# Changing a minibinder against a Pseudoalteromonas diguanylate cyclase

Target, a Pseudoalteromonas diguanylate cyclase sequence: MHGSSRDKDKRQQKQASTSWLAILDIEHFKNINDQYGHICGDGVLLVLAQKMRHFFRSTDLIFRFGGEEFMIVFEPTDADSISNKMAEFIQLIRDTSFPFVENMTISAGLARISPYDFQIAVLESALLCKK

Starting binder: MSKNMRRLKRIASKIFMNPNLTYEEGARLHDQAADVIGLLDDEGATDEEIRALFAETQAEANVELARREAQQ

Here is the predicted structure of the unmutated complex.
């Protein structure tokens, strides 16, 4: 019987302001562009975006903000679950062979998303997903 | 303004007019917005034009919300 667990999850889902935002940054991305050119850097961004779409859930809001930062707003859950998922993704990227680039790594930070940032995330994720 | 730009503006307004937007409502409006943005992309709208619509709509919503709170 799993009905009571679903009731608790619904109460925790009432406020979008309790959602978590992950901010992903490609470590040393300027060096990749400087060493291999912007076409290679653009290729790295495309592969990273593809990996994100396959790894994260369809209900997670994924978007770019700026040229080299990716953001994910997670469906409401606890911070430990999100931290574990982000650690798993960071390892996946570390193990991924990117074109022309050896040992590509990313870093991620977590923050609670504000109501205004969530509004922006919804629209920016929709803009990214149209393609 | 085109029909699909007006549709997108209405969706964006629903989002920006709701400071307590839930994740479920946000996901639903995301899907609606993505569908309309796809049509706008087919019509040749640029990302810059769409972001300008978002910024304009956000500014309008902020003014209206402030007006309503001043009247309470």

Every structure and every shift in binding described here is computed rather than measured.

## Round 1: H30Y

After H30Y, does predicted binding go down?

Yes, it goes down. His30, in the binder's second helix, packs against the target's Leu61, Val122, Ser125 and Ala126 and hydrogen-bonds to the last two. Tyr30 yields no reliable model of the complex, so crowding by the larger ring is only a guess. The parent sequence stays.

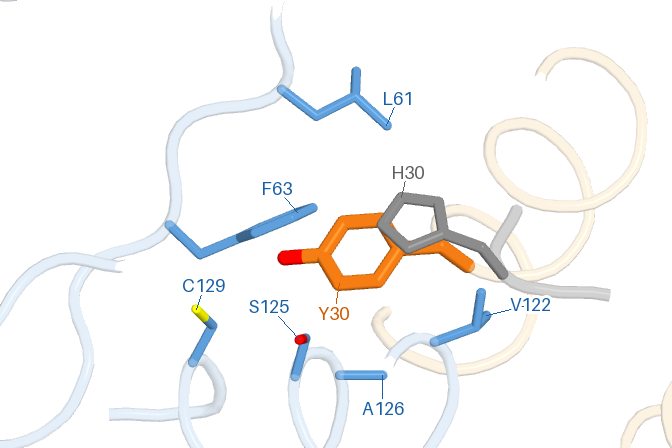
H30Y near target Leu61, Val122, Ser125 and Ala126, with the old side chain gray, the new one orange and target residues blue. Each close-up shows one of several predicted models, with close polar atoms joined by dashes; some don't hold up in repeat predictions, and the text doesn't count them.

## Round 2: E24R

Is E24R predicted to improve on the parent sequence?

No, it is a step backward and is dropped. Neither glutamate nor arginine at this second-helix position keeps steady contact with the target, so contacts do not explain the decline.

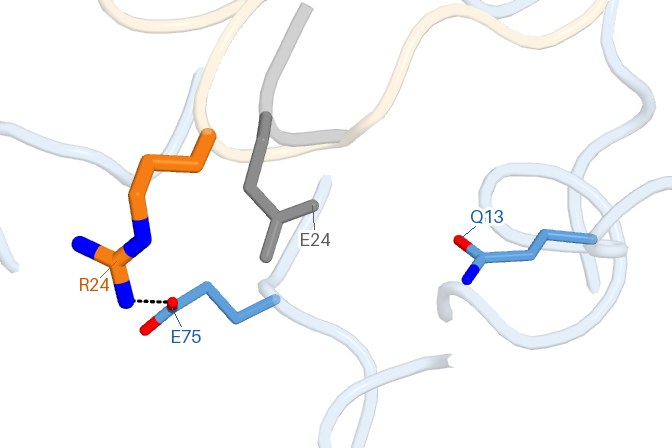
E24R with target Gln13 and Glu75.

## Round 3: A34Q

What outcome would you anticipate from A34Q?

A predicted decline, so alanine stays. Ala34, in the binder's second helix, rests on target Ala126. Glutamine keeps that contact and reaches target Cys129, hydrogen-bonding to its backbone. The extra bond may not repay the cost of fitting a longer side chain here.

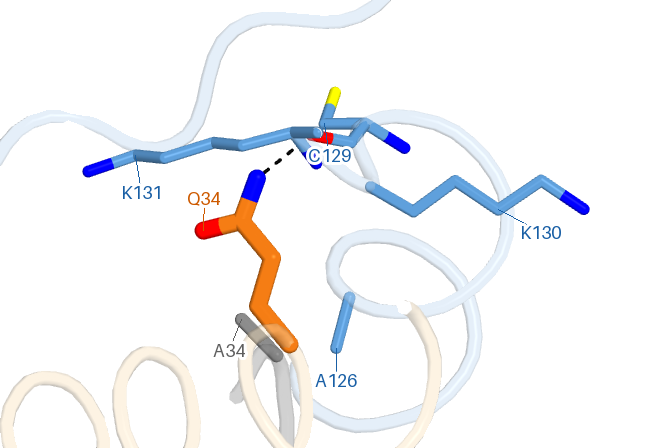
A34Q with target Ala126, Cys129, Lys130 and Lys131.

## Round 4: A12V and R51D

Do A12V and R51D reduce the binder's predicted affinity?

No, they leave it about level, and neither is kept. Val12, in the binder's first helix, packs on target Leu123 as alanine does. In the third helix, Asp51 gives up arginine's salt bridge to target Glu124 and its packing on Leu127, and puts like charges close together. Either that costs little or the valine compensates.

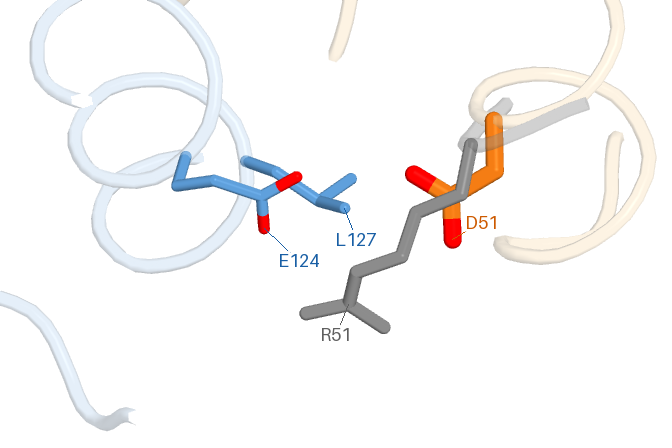
R51D with target Glu124 and Leu127.

## Round 5: Y23D

Is Y23D a gain or a loss for predicted binding?

Seemingly a loss, so tyrosine stays. The binder's second-helix Tyr23 hydrogen-bonds to the target backbone at Thr59, Val73 and Glu75 and packs against Phe74, Glu75, Pro76 and Phe118. Aspartate only grazes target Phe118, probably lacking the reach and surface to fill this site. Binder His30 also loses some contacts.

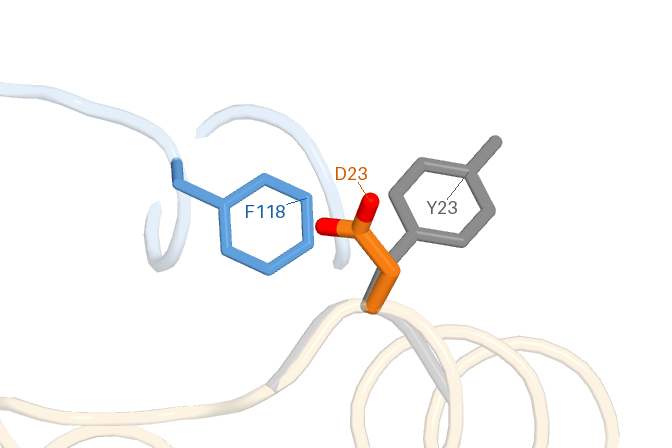
Y23D with target Phe118, the old binder laid onto the new pose.

## Round 6: H30N and Q58R

After H30N and Q58R, does modelled binding fall?

No, it rises, and this becomes the parent sequence. The smaller Asn30 still touches target Leu61 and hydrogen-bonds to the backbone of target Val122, replacing histidine's bonds. In the third helix, Arg58 lies against target Ile120, which glutamine hardly reaches. Target Lys131 also gains a salt bridge with binder Asp31 and packing with binder Ala34. Neither change can claim the credit alone.

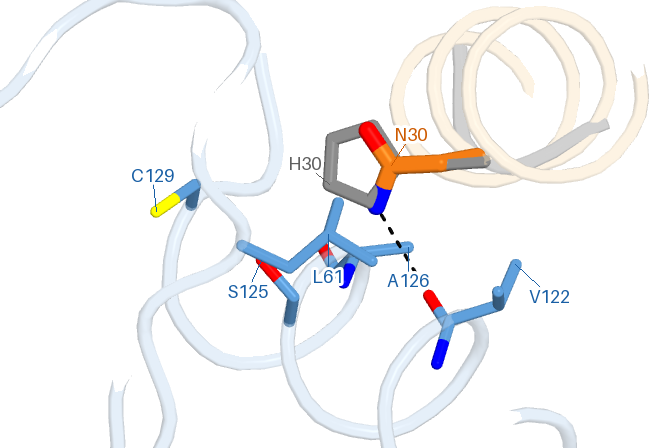
H30N with target Leu61, Val122, Ser125 and Ala126.

## Round 7: A34S

Is A34S expected to beat the parent sequence?

No, they are roughly equal, and alanine stays. Serine keeps the packing on target Ala126 and trades alanine's contacts with target Lys131, including a backbone hydrogen bond, for a bond to the backbone of Cys129. Its small size probably makes the swap tolerable.

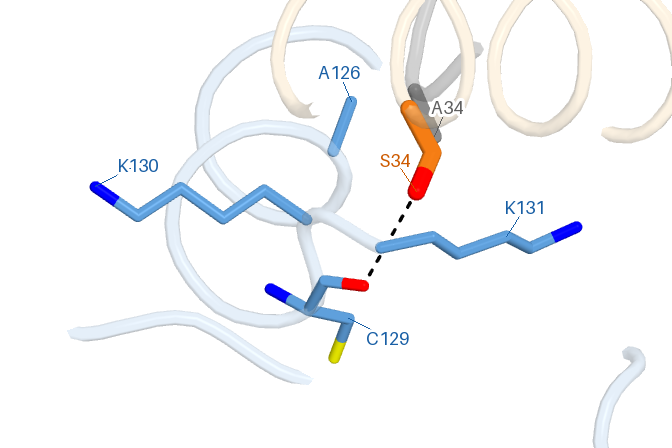
A34S with target Ala126, Cys129 and Lys131.

## Round 8: E24K and R58Q

What would you expect from E24K with R58Q?

A decline in predicted binding, so both are discarded. Lys24, like glutamate, finds no steady partner. Gln58 packs on and hydrogen-bonds to target Tyr116, but both it and binder Phe16 lack the parent's contacts with target Ile120. That loss may matter, though the lysine could contribute too.

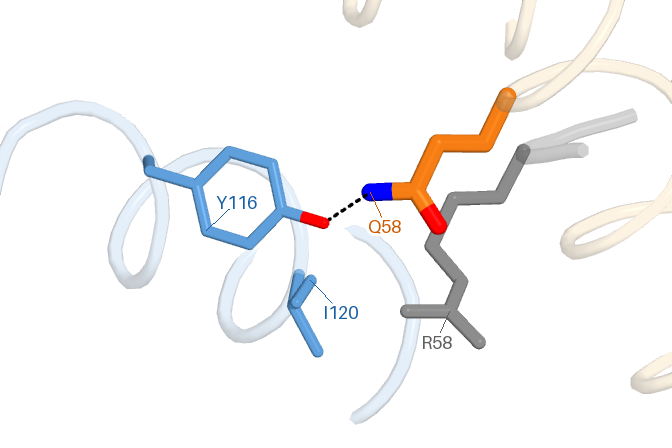
R58Q with target Tyr116 and Ile120.

## Round 9: A34L

Does A34L lower the computed affinity?

Yes, it lowers it, and the parent sequence stands. Leucine packs against target Ala126, Cys129 and Lys130, and binder Arg58 gains a hydrogen bond to target Gln119. However, target Lys131 loses its contacts with binder position 34 and its salt bridges to binder Asp31 and Asp35. Bulk here seems to displace the target's tail.

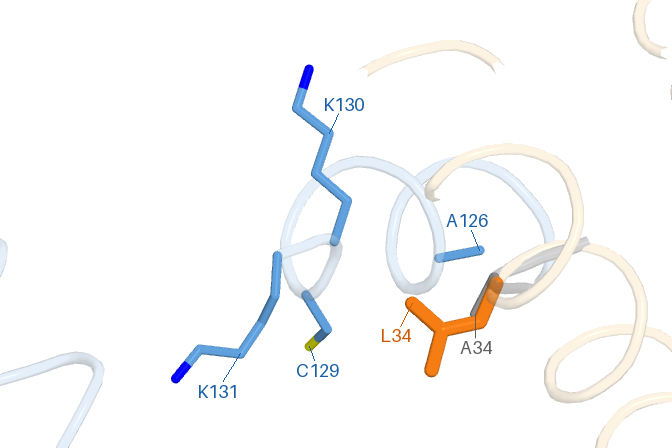
A34L with target Ala126, Cys129, Lys130 and Lys131.

## Round 10: D47Y

Is D47Y a predicted gain or loss?

Seemingly a large loss, and it is dropped. Asp47, in the binder's third helix, packs on target Leu127 and forms a salt bridge with Lys130. Tyrosine touches both but has no charge to pair with the lysine. Binder Asp31 and Ala34 also lose target Lys131, suggesting that the acid helps position the whole tail.

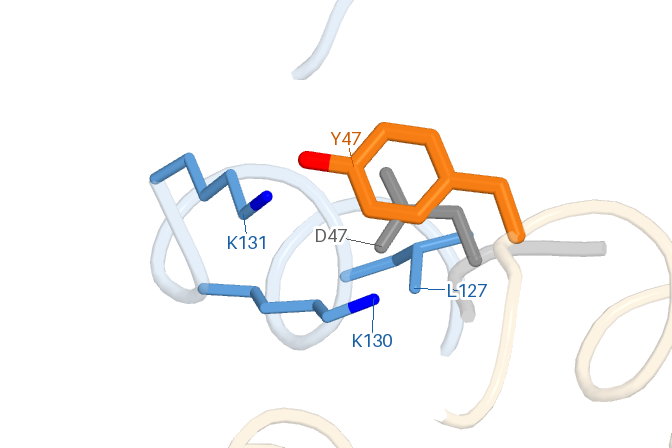
D47Y with target Leu127, Lys130 and Lys131.

## Round 11: F16I, D31E and F54A

After F16I, D31E and F54A, does predicted binding go down?

Yes, sharply, and none is kept. In the parent sequence, first-helix Phe16 covers target Gln119, Ile120 and Leu123, third-helix Phe54 also packs on Leu123, and second-helix Asp31 pairs with target Lys131. The variant has no dependable pose. Removing both rings plausibly strips away hydrophobic packing, but the three effects cannot be separated.

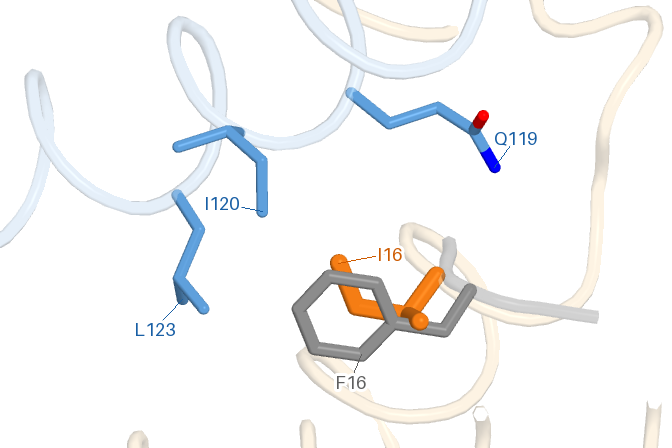
F16I with target Gln119, Ile120 and Leu123.

## Round 12: E24Q

Is E24Q a predicted improvement on the parent sequence?

No, it is about equal, so glutamate stays. Neither side chain holds a steady target contact, and the negative charge appears dispensable.

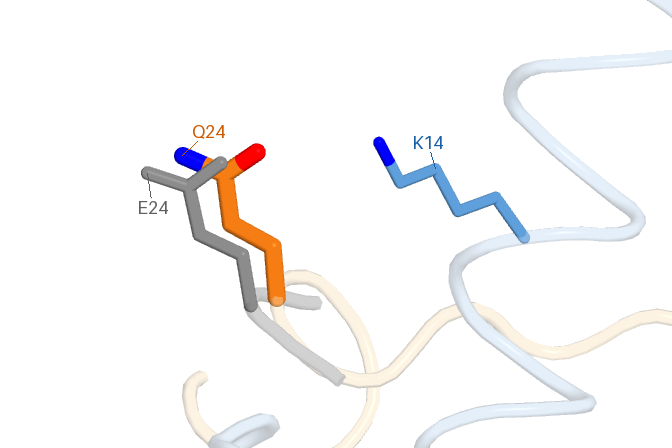
E24Q with target Lys14.

## Round 13: N62D

What would you anticipate from N62D?

A predicted improvement, which makes it the parent sequence. Asn62, in the binder's third helix, has no stable partner, whereas aspartate hydrogen-bonds to target Tyr116. A carboxylate is a good acceptor for a tyrosine hydroxyl. It may also steady binder Arg58, one turn away, which gains hydrogen bonds to target Gln119 and the Tyr116 backbone.

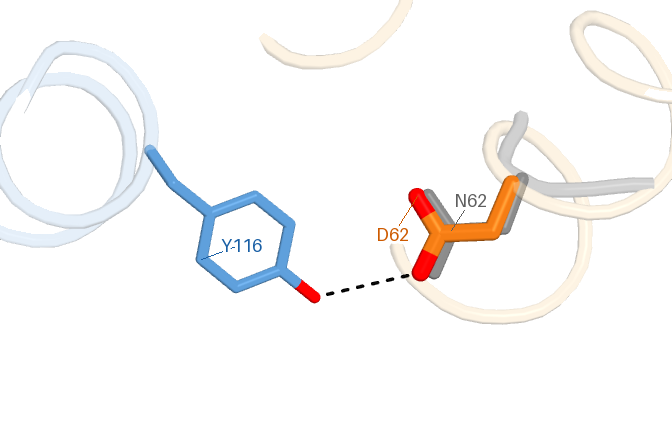
N62D with target Tyr116.

## Round 14: F54D and R58T

Do F54D and R58T reduce predicted affinity?

Yes, greatly, and both are discarded. Asp54 still touches target Leu123 but puts a charge against that oily side chain. Thr58 only brushes target Tyr116, losing arginine's hydrogen bonds to Tyr116 and Gln119 and its packing on Ile120. Binder Tyr23, Asp41 and Asp47 shed packing contacts too. Either change could be responsible.

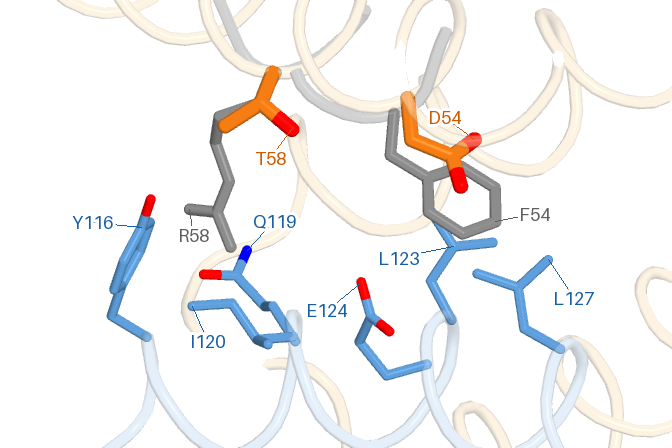
F54D and R58T with target Tyr116, Gln119, Ile120 and Leu123.

## Round 15: E24R, A27L and I50V

Are E24R, A27L and I50V together a gain or a loss?

Seemingly a gain in predicted binding, and all three enter the parent sequence. In the second helix, Leu27 reaches target Thr59 and Leu61, where alanine has no steady contact. Third-helix Val50 keeps isoleucine's packing on target Leu127, and Arg24 remains unpartnered. Since E24R alone fares worse in round 2, the leucine's added packing is the likeliest explanation, though it is not tested alone.

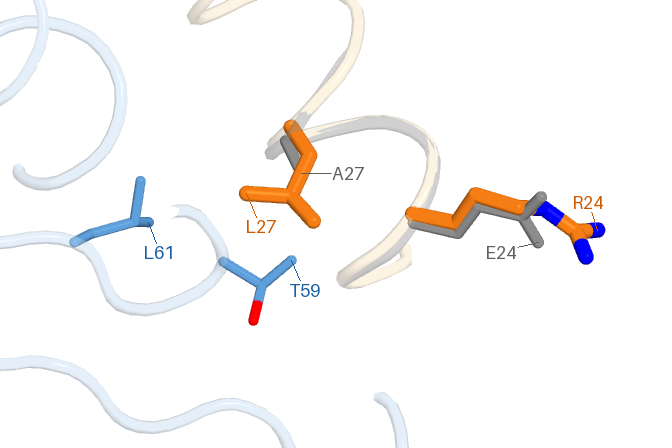
A27L and E24R with target Thr59 and Leu61.

## Round 16: Y23N and N30Y

After Y23N and N30Y, does computed binding drop?

Yes, steeply, so neither is kept. Asn23 retains hydrogen bonds to the target backbone at Thr59 and Val73 but loses tyrosine's contacts with Phe74, Glu75, Pro76 and Phe118. Tyr30 packs on target Phe63, Ser125 and Ala126, giving up Leu61 and the bond to Val122. Binder Ile15, Leu27 and Arg51 also lose packing. Rounds 1 and 5 suggest that both changes may hurt.

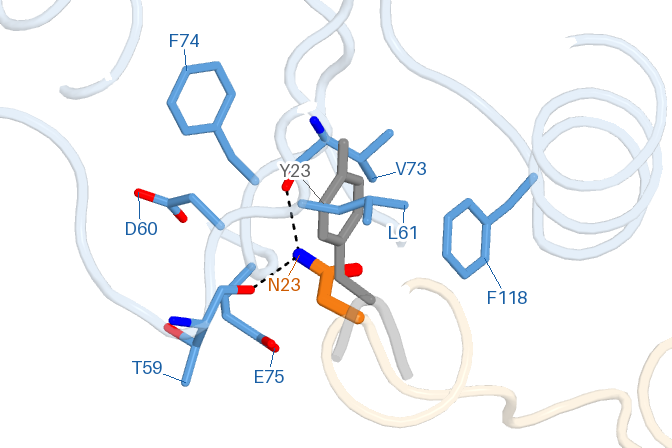
Y23N with target Thr59, Val73, Phe74, Glu75 and Phe118, the old binder laid onto the new pose.

## The overall best

The best design comes from round 15 and carries E24R, A27L, H30N, I50V, Q58R and N62D. Its predicted binding is far better than the starting binder's, and its interface is modelled with confidence.

Final sequence: MSKNMRRLKRIASKIFMNPNLTYREGLRLNDQAADVIGLLDDEGATDEEVRALFAETRAEADVELARREAQQ

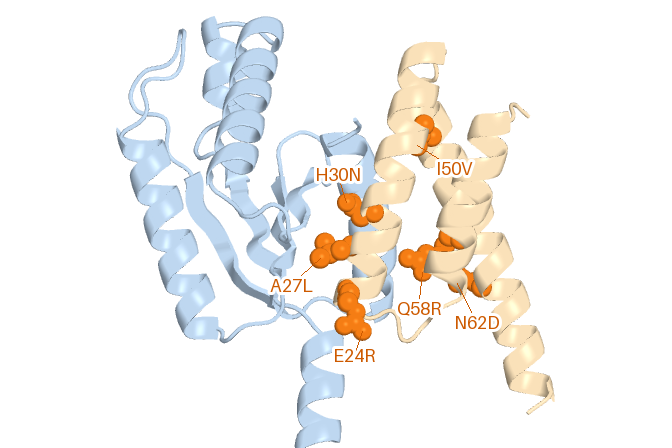
The final complex, with the target pale blue, the binder pale orange and side chains that differ from the start as orange spheres.

## What does this target want from a binder?

The predictions favor hydrophobic cover along the target's helical stretch from Gln119 to Leu127, supplied by binder Ala12, Ile15, Phe16, Ile37, Val50 and Phe54. Near the target's strands, they favor tyrosine at binder position 23, combining ring packing with backbone hydrogen bonds, and probably leucine at 27 and a compact polar residue at 30.

At one end of the interface, the favored designs pair binder Arg58 and Asp62 with target Tyr116. At the other, binder Asp41 and Asp47 meet target Lys130, while binder Asp31 and Asp35 meet target Lys131, with a small alanine or serine fitting at binder position 34.

The predictions argue against tyrosine at binder positions 30 or 47, long side chains at 34 and short ones at 23. Shrinking Phe54 or Arg58 also looks risky, although those changes only appear alongside others.